Scientist: The target is a transglutaminase-like domain-containing protein from Hyphomicrobiales: MRIHVNHATTYSYDPPANGAIQTLRLTPRNHDGQYVVSWRIDVSEGCRLRSHEDAFGNLTHTFALEGPIGELRVLVEGEIETQDTAGVIRGISERFPPSLFLRGTDLTAMDADLVAFAETAGTGEGDRIARLHRLMDAIADAMTFDPDPTHASTAAAEAFQLKRGVCQDFAHIFSACARHLGMPARYVSGYLVGDGAEPEQRAGHQAGHAWAEAYVEGLGWVGFDAANRQCPTDSYVRVAVGLDYLGAAPVRGNRYGGGDENLTVALKVDQSSRQIQG

The starting minibinder is: MKKIESLEQIEILYEIMEEIELIKFIEKDFGNENFDEEDFPEIFRILLKNIEALLEELIEIVEDFFEEFE

Computed backbone of the complex, before any changes:
């Protein structure tokens, strides 16, 4: 499949901010199911970006701006060629051993109810893959997709108590439950074909999509998208990984001074048409 | 030009702090049994190598700055 991504994020501050330092995790990497044809990131009128590869192997871009900053725009445009690998991730250099990804974080912290859920949903007959599919299905059954009650700092247990959340919350719940059951798991950020929104404010959520990966001995890392009740297909663009949202966040950093932050997102993720005619 | 180089130094320092945060996270887990202790030295080596590379780049920027004033 050929996928076009257009992603514009606008931050506004009134009064203007005095400065900003941001790290962007918006550049996908090649793997056996994904080839980056073209990709560019532009920030506020040609801001210089410093390229760096983080400890997880994510491609990052960091910038620092002096104020006054009334508006900060991050524009992504690119083209990806994908093929379906049934969610199996191969053809990347893994820096860390899988056991690092057994570690919980503040955003993936569990409570007694979530522990009980994980032990009911994720234990039983079958191999690790079968258990992970049951966990994914149980999360999809228990949770309702709803952006209103959660935000970027909402922890997995909190979202589970609400029974409502966005793809970030589903990925955190999956990761927390899988880790509790002894299966390494990690947070993935990226895009899904058909993702798109009119400009709107979001309560600390970045645009795009998020899911989880879990490690299966003998097979490797396998994707699980509990929000869509499926393993990632060739409709997915994989961008970054972390222990939770913070390690994979599309935009993460600080701004200094200024008024309340207002976030507007314009996203279009489309399949390119290919026809045999000329 | 001097502002541009100063901003790049700040960017590198920010990247180093992200690596240090991960080290602190792993250090809090030392002695816990949620991870195979055999893997800790390799994880630590990876993180220290990343920080060293960033510090070397920062040193090069500072050295280039002094050469411009000669």
């Amino acid at each position: 499949m050929r996928i076009h991504v257009n992603h514009a994020t606008t931050y506004s501050y009134d009064p203007p901010a005095n400065g900003a330092i941001q790290t962007l995790r918006l550049t996908p990497r090649n793997h056996d199911g994904q080839y980056v044809v073209s990709w560019r990131i532009d920030v506020s009128e040609g801001c210089r970006l410093r390229s760096h590869e983080d400890a997880f192997g994510n491609l990052t871009h960091t910038f620092a701006l002096e104020g006054p900053i009334g508006e900060l725009r991050v524009l992504v445009e690119g083209e990806i060629e994908t093929q379906d690998t049934a969610g199996v991730i191969r053809g990347i250099s893994e820096r860390f051993p899988p056991s690092l990804f057994l570690r919980g974080t503040d955003l993936t912290a569990m409570d007694a109810d979530l522990v009980a859920f994980a032990e009911t949903a994720g234990t039983g007959e079958g191999d690790r893959i079968a258990r992970l599919h049951r966990l994914m299905d149980a999360i999809a059954d228990a949770m309702t997709f709803d952006p209103d009650p959660t935000h970027a700092s909402t922890a997995a247990a909190e979202a589970f108590q609400l029974k409502r959340g966005v793809c970030q919350d589903f990925a955190h719940i999956f990761s927390a439950c899988a880790r509790h059951l002894g299966m390494p798991a990690r947070y993935v950020s990226g895009y899904l074909v058909g993702d798109g929104a009119e400009p709107e404010q979001r309560a600390g959520h970045q645009a795009g999509h998020a899911w989880a990966e879990a490690y299966v001995e003998g097979l490797g890392w396998v994707g699980f998208d509990a929000a869509n009740r499926q393993c990632p297909t060739d409709s997915y663009v994989r961008v970054a990984v972390g222990l939770d949202y913070l390690g994979a966040a599309p935009v993460r950093g600080n701004r200094y001074g200024g008024g309340d932050e207002n976030l507007t997102v314009a996203l279009k993720v489309d399949q390119s048409s290919r026809q045999i005619q000329g | 030009m001097k502002k541009i180089e100063s901003l790049e130094q700040i960017e590198i320092l920010y990247e180093i702090m992200e690596e240090i945060e991960l080290i602190k996270f792993i250090e809090k887990d030392f002695g816990n049994e949620n991870f195979d202790e055999e893997d800790f030295p390799e994880i630590f080596r990876i993180l220290l190598k990343n920080i060293e590379a960033l510090l070397e780049e920062l040193i090069e920027i500072v050295e280039d700055f002094f050469e411009e004033f000669e």

All structures and binding changes here are computed predictions, not measurements.

What is the net effect on binding of L7→F/E8→T/E18→Q/D29→E in the binder?

Colleague: A predicted net loss. In the starting binder, L7 rests against target A64, while E8, E18 and D29 form salt bridges with target R50, R25 and R103. The mutant has no reliable placement. Removing two acids that face arginines may be costly, but no single replacement can be blamed.

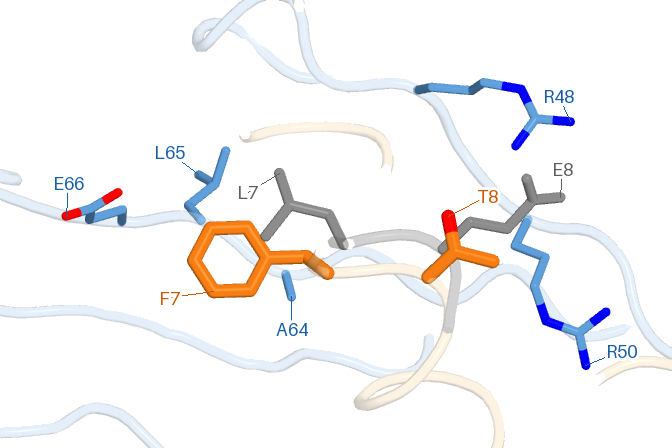
L7→F/E8→T near target R48, R50, A64 and E66, with old side chains gray, new ones orange and target residues blue. Throughout, dashed lines are the polar contacts of just the one model drawn; the description keeps to bonds found in a majority of the models.

Scientist: Does P41→N make this a better binder?

Colleague: Yes, by prediction, and it becomes the current lead. Neither residue at this helix 2 position keeps a target contact, and binder K3 loses its salt bridge to target E66, so contacts don't explain the gain. Removing a proline might let the helix form more easily.

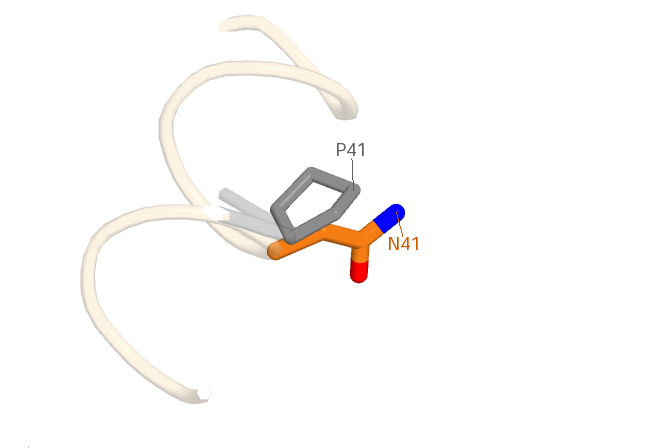
P41→N, with no target residue close enough to be drawn.

Scientist: Is I10→A/E11→R worth synthesizing for tighter binding?

Colleague: No, it is predicted to bind worse. In helix 1, A10 only grazes target I21, which I10 packs against. E11 pairs with target R48 and hydrogen-bonds to the backbone of target A64. R11 does neither and brings a positive charge close to target R50, so repulsion plausibly contributes.

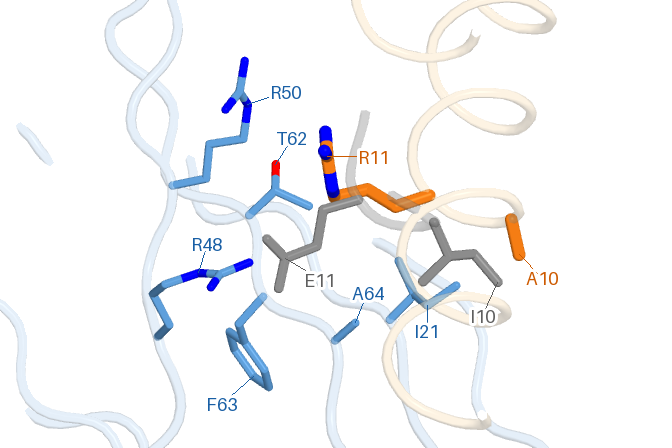
I10→A/E11→R near target I21, R48, R50, T62, F63 and A64.

Scientist: What is the net effect of I4→V?

Colleague: None is predicted, so the current lead stays. I4, early in helix 1, merely brushes target L65 and E66, and the smaller valine makes no lasting contact. A few contacts elsewhere drop out, but this position seems peripheral.

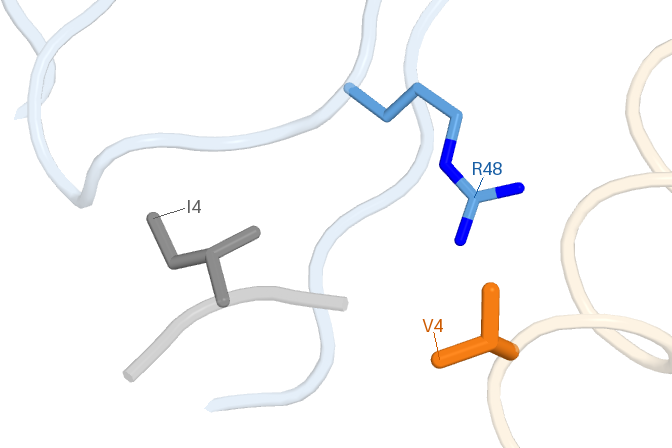
I4→V near target R48, with the old binder laid onto the new pose.

Scientist: Does E18→D/F35→A improve the binder?

Colleague: No, predicted binding is far worse. E18 forms a salt bridge from helix 1 to target R25, and F35, in the binder's loop, lies against target R103. Aspartate keeps the charge but shortens the reach, and alanine removes the ring. Either could matter, since the mutant's position on the target is too uncertain to read.

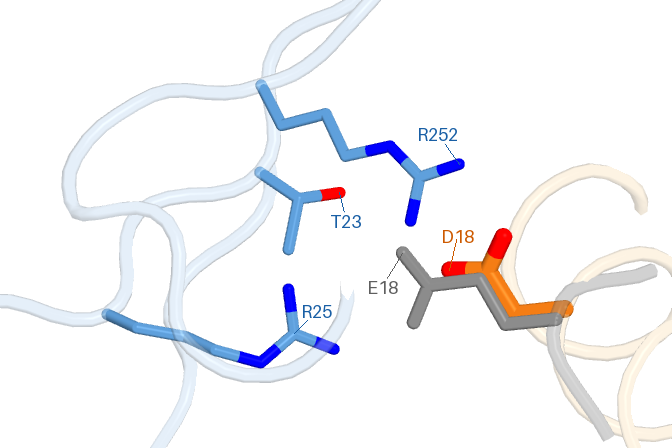
E18→D near target T23, R25 and R252.

Scientist: Would E15→Q/I43→F be worth making?

Colleague: No, expect weaker binding than the current lead's. E15 pairs with target R50, touches target H52 and hydrogen-bonds to target T62. In helix 2, I43 fits against the target's hydrophobic F96, P97 and L100. Glutamine gives up the charge and phenylalanine might crowd that patch, but without a trustworthy pose the cause stays open.

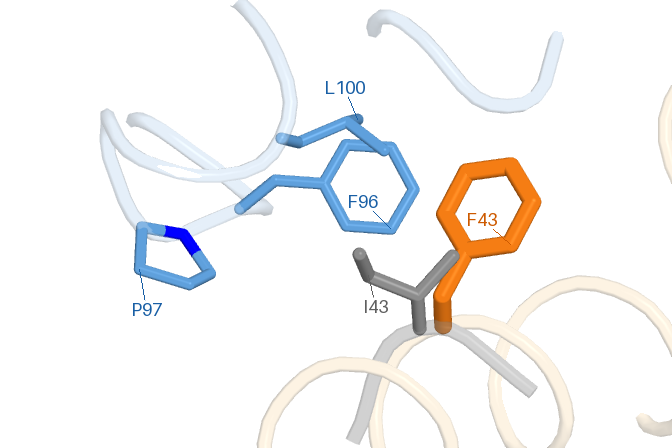
I43→F near target F96, P97 and L100.

Scientist: What happens to binding with D29→Q/E33→D?

Colleague: A net gain is predicted, and both replacements enter the current lead. At the end of helix 1, Q29 still lies along target R103 but lacks D29's salt bridge. In the loop, D33 just reaches that arginine, whereas E33 has no steady partner. Position 29 apparently need not be charged, though these contacts don't account for the gain.

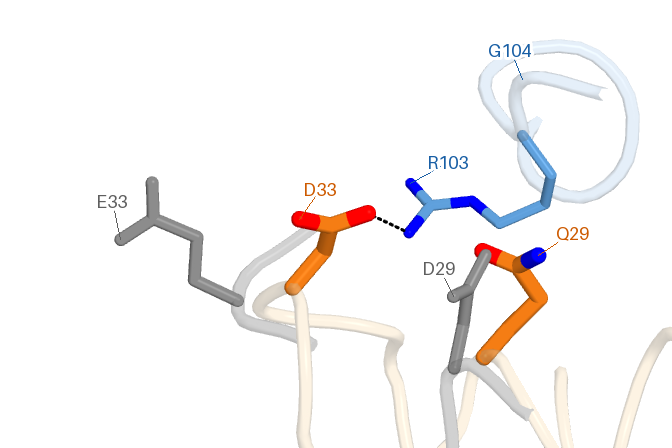
D29→Q/E33→D near target R103 and G104.

Scientist: Does E11→N/I12→W give a better binder?

Colleague: No, a far worse one in the prediction. E11 lies across target R50, T62, F63 and A64, and I12 also leans on that arginine. Asparagine is shorter and neutral, while tryptophan may be too bulky here. The mutant can't be placed with confidence, and their effects can't be separated.

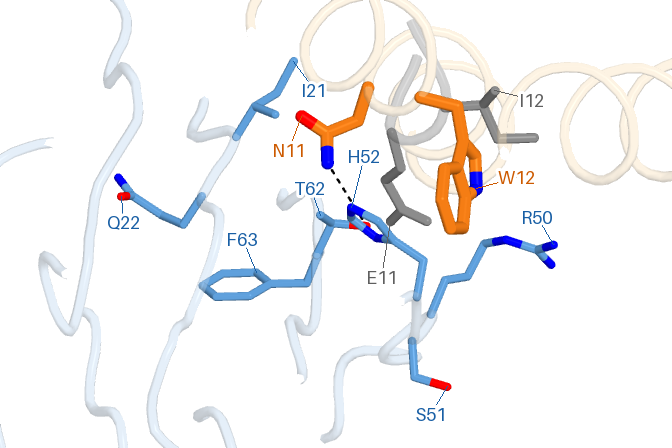
E11→N/I12→W near target I21, R50, H52, T62 and F63.

Scientist: Is I4→M/E18→D worth synthesizing?

Colleague: No, it is expected to bind far worse. I4 has no steady contact in the current lead, whereas E18 pairs with target R25, and no dependable pose emerges for the mutant. Both mutants containing D18 fare very badly, which suggests that glutamate's extra length matters, although neither tests it alone.

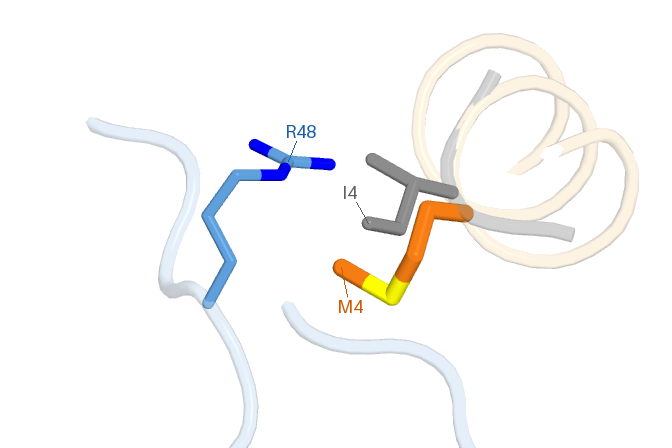
I4→M near target R48, with the mutant laid onto the earlier design's pose.

Scientist: What is the net effect of E57→S?

Colleague: A large predicted loss. E57 reaches from helix 2 to form a salt bridge with target R50, while the short, neutral serine holds no contact. The binder shifts, with E11 leaving target R50 and F63 for target I21 and T23. Since this is the only replacement, the salt bridge probably helps anchor the whole arrangement.

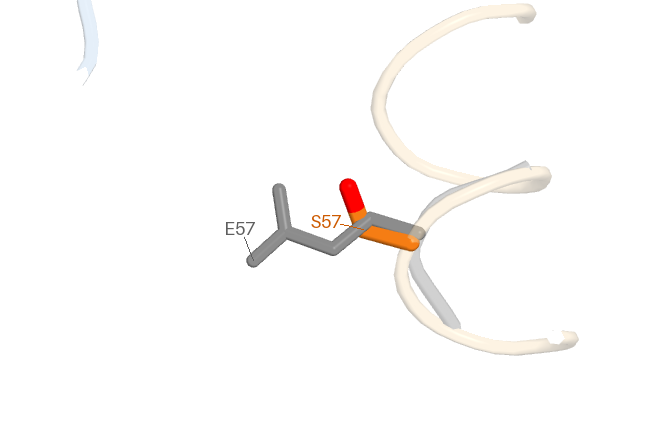
E57→S, with the old binder laid onto the new pose and no target residue close enough to be drawn.

Scientist: Does L13→M/I46→T make it bind better?

Colleague: Yes, it is predicted to, and this is now the current lead. Position 13 has no steady target contact either way. In helix 2, T46 keeps I46's packing against target F96 and adds a hydrogen bond to the backbone of target R95. Binder N50 also gains one to the backbone of target E53. Threonine's methyl and hydroxyl plausibly suit the edge of a hydrophobic patch, though M13 may contribute too.

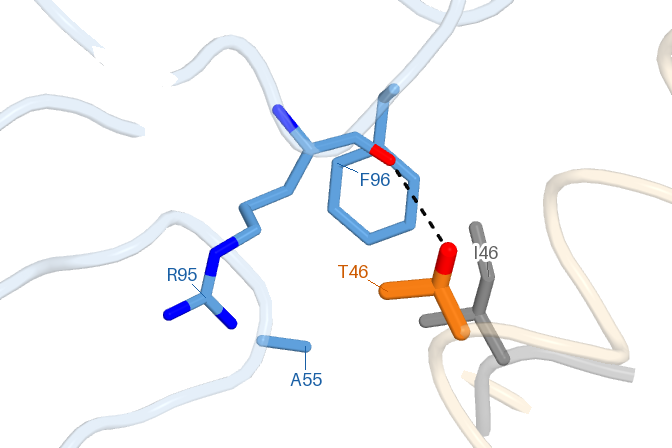
I46→T near target A55, R95 and F96.

Scientist: Should I synthesize I10→V/E21→W/N32→P/E42→Y for tighter binding?

Colleague: No, its modelled binding is far worse. V10 packs against target I21, and Y42 touches target P97 as E42 does. However, W21 loses E21's salt bridge to target R252 and finds no new partner, and the hydrogen bonds from binder T46 and N50 disappear. Position 32 makes no steady contact, but proline could distort the loop. The lost polar contacts are plausible causes.

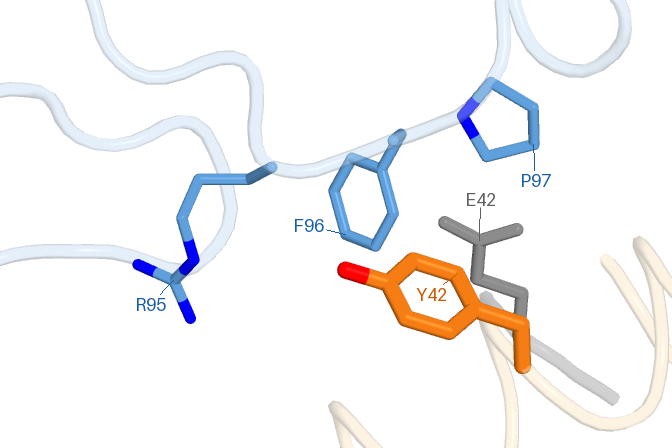
E42→Y near target R95, F96 and P97.

Scientist: What is the net effect of E15→N/F25→I/L47→I/N50→V?

Colleague: A predicted gain, and all four join the current lead. N15 loses the salt bridge to target R50 but still touches target H52 and hydrogen-bonds to target T62. I25 keeps target T105 and L243 while releasing R103 and G104. I47 stays on target F96, and V50 stays on target A55 without N50's hydrogen bond. Binder E19 and I26 gain packing against target A55 and L100, respectively. Smaller side chains at 15 and 25 may let the helix settle better, but no replacement earns the credit alone.

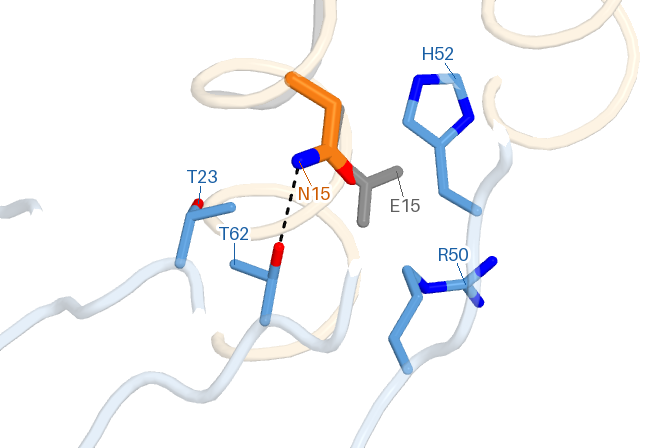
E15→N near target T23, R50, H52 and T62.

Scientist: Does M1→Q/E11→A/K28→E/F35→W make a better binder?

Colleague: No, predicted binding is about the same, so none is kept. Q1 grazes target E66, and W35 lies against target R103 as F35 does. E28 loses K28's salt bridge to target D106. A11 gives up E11's broad contacts and touches only target I21. Binder E18 gains a salt bridge to target R252, which might compensate. E11 is therefore not indispensable, at least in this combination.

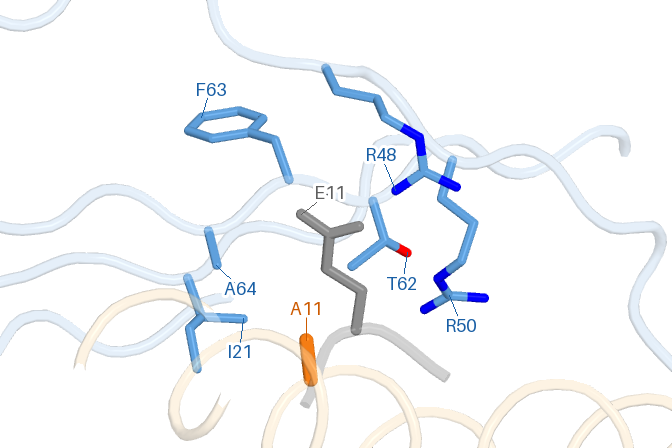
E11→A near target I21, R48, R50, T62, F63 and A64.

Scientist: Which design is best overall?

Colleague: The current lead, carrying L13→M/E15→N/F25→I/D29→Q/E33→D/P41→N/I46→T/L47→I/N50→V. It has a confidently modelled interface and far better predicted binding than the start.

Its sequence is: MKKIESLEQIEIMYNIMEEIELIKIIEKQFGNDNFDEEDFNEIFRTILKVIEALLEELIEIVEDFFEEFE

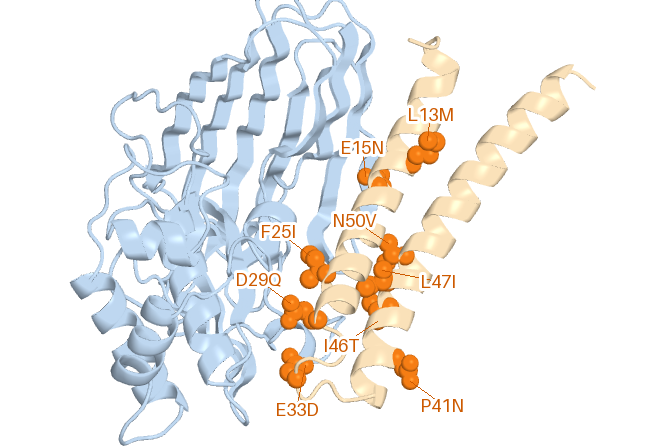
The whole final complex, with the target pale blue, the binder pale orange and side chains that differ from the start as orange spheres.

Scientist: What does this target want from a binder?

Colleague: The predictions favor acids that reach its arginines. The clearest case is binder E57 with target R50, followed by E18 with target R25 and, less certainly, E21 with target R252. In the best design, binder D33 also pairs with target R103, beside Q29 and the aromatic F35.

They also favor medium-sized aliphatic side chains at binder 22, 26, 43 and 47, covering the target's F56, F96, P97 and L100, with I25 against target T105 and L243. Small polar residues suit the margins, where binder N15 hydrogen-bonds to target T62 and binder T46 to the backbone of target R95. The binder's helix 2 does better with asparagine than proline at 41.

The predictions argue most directly against serine at binder 57. On evidence from combined replacements, they also discourage aspartate at 18, a positive charge at 11, and bulky aromatics at 12, 21 or 43.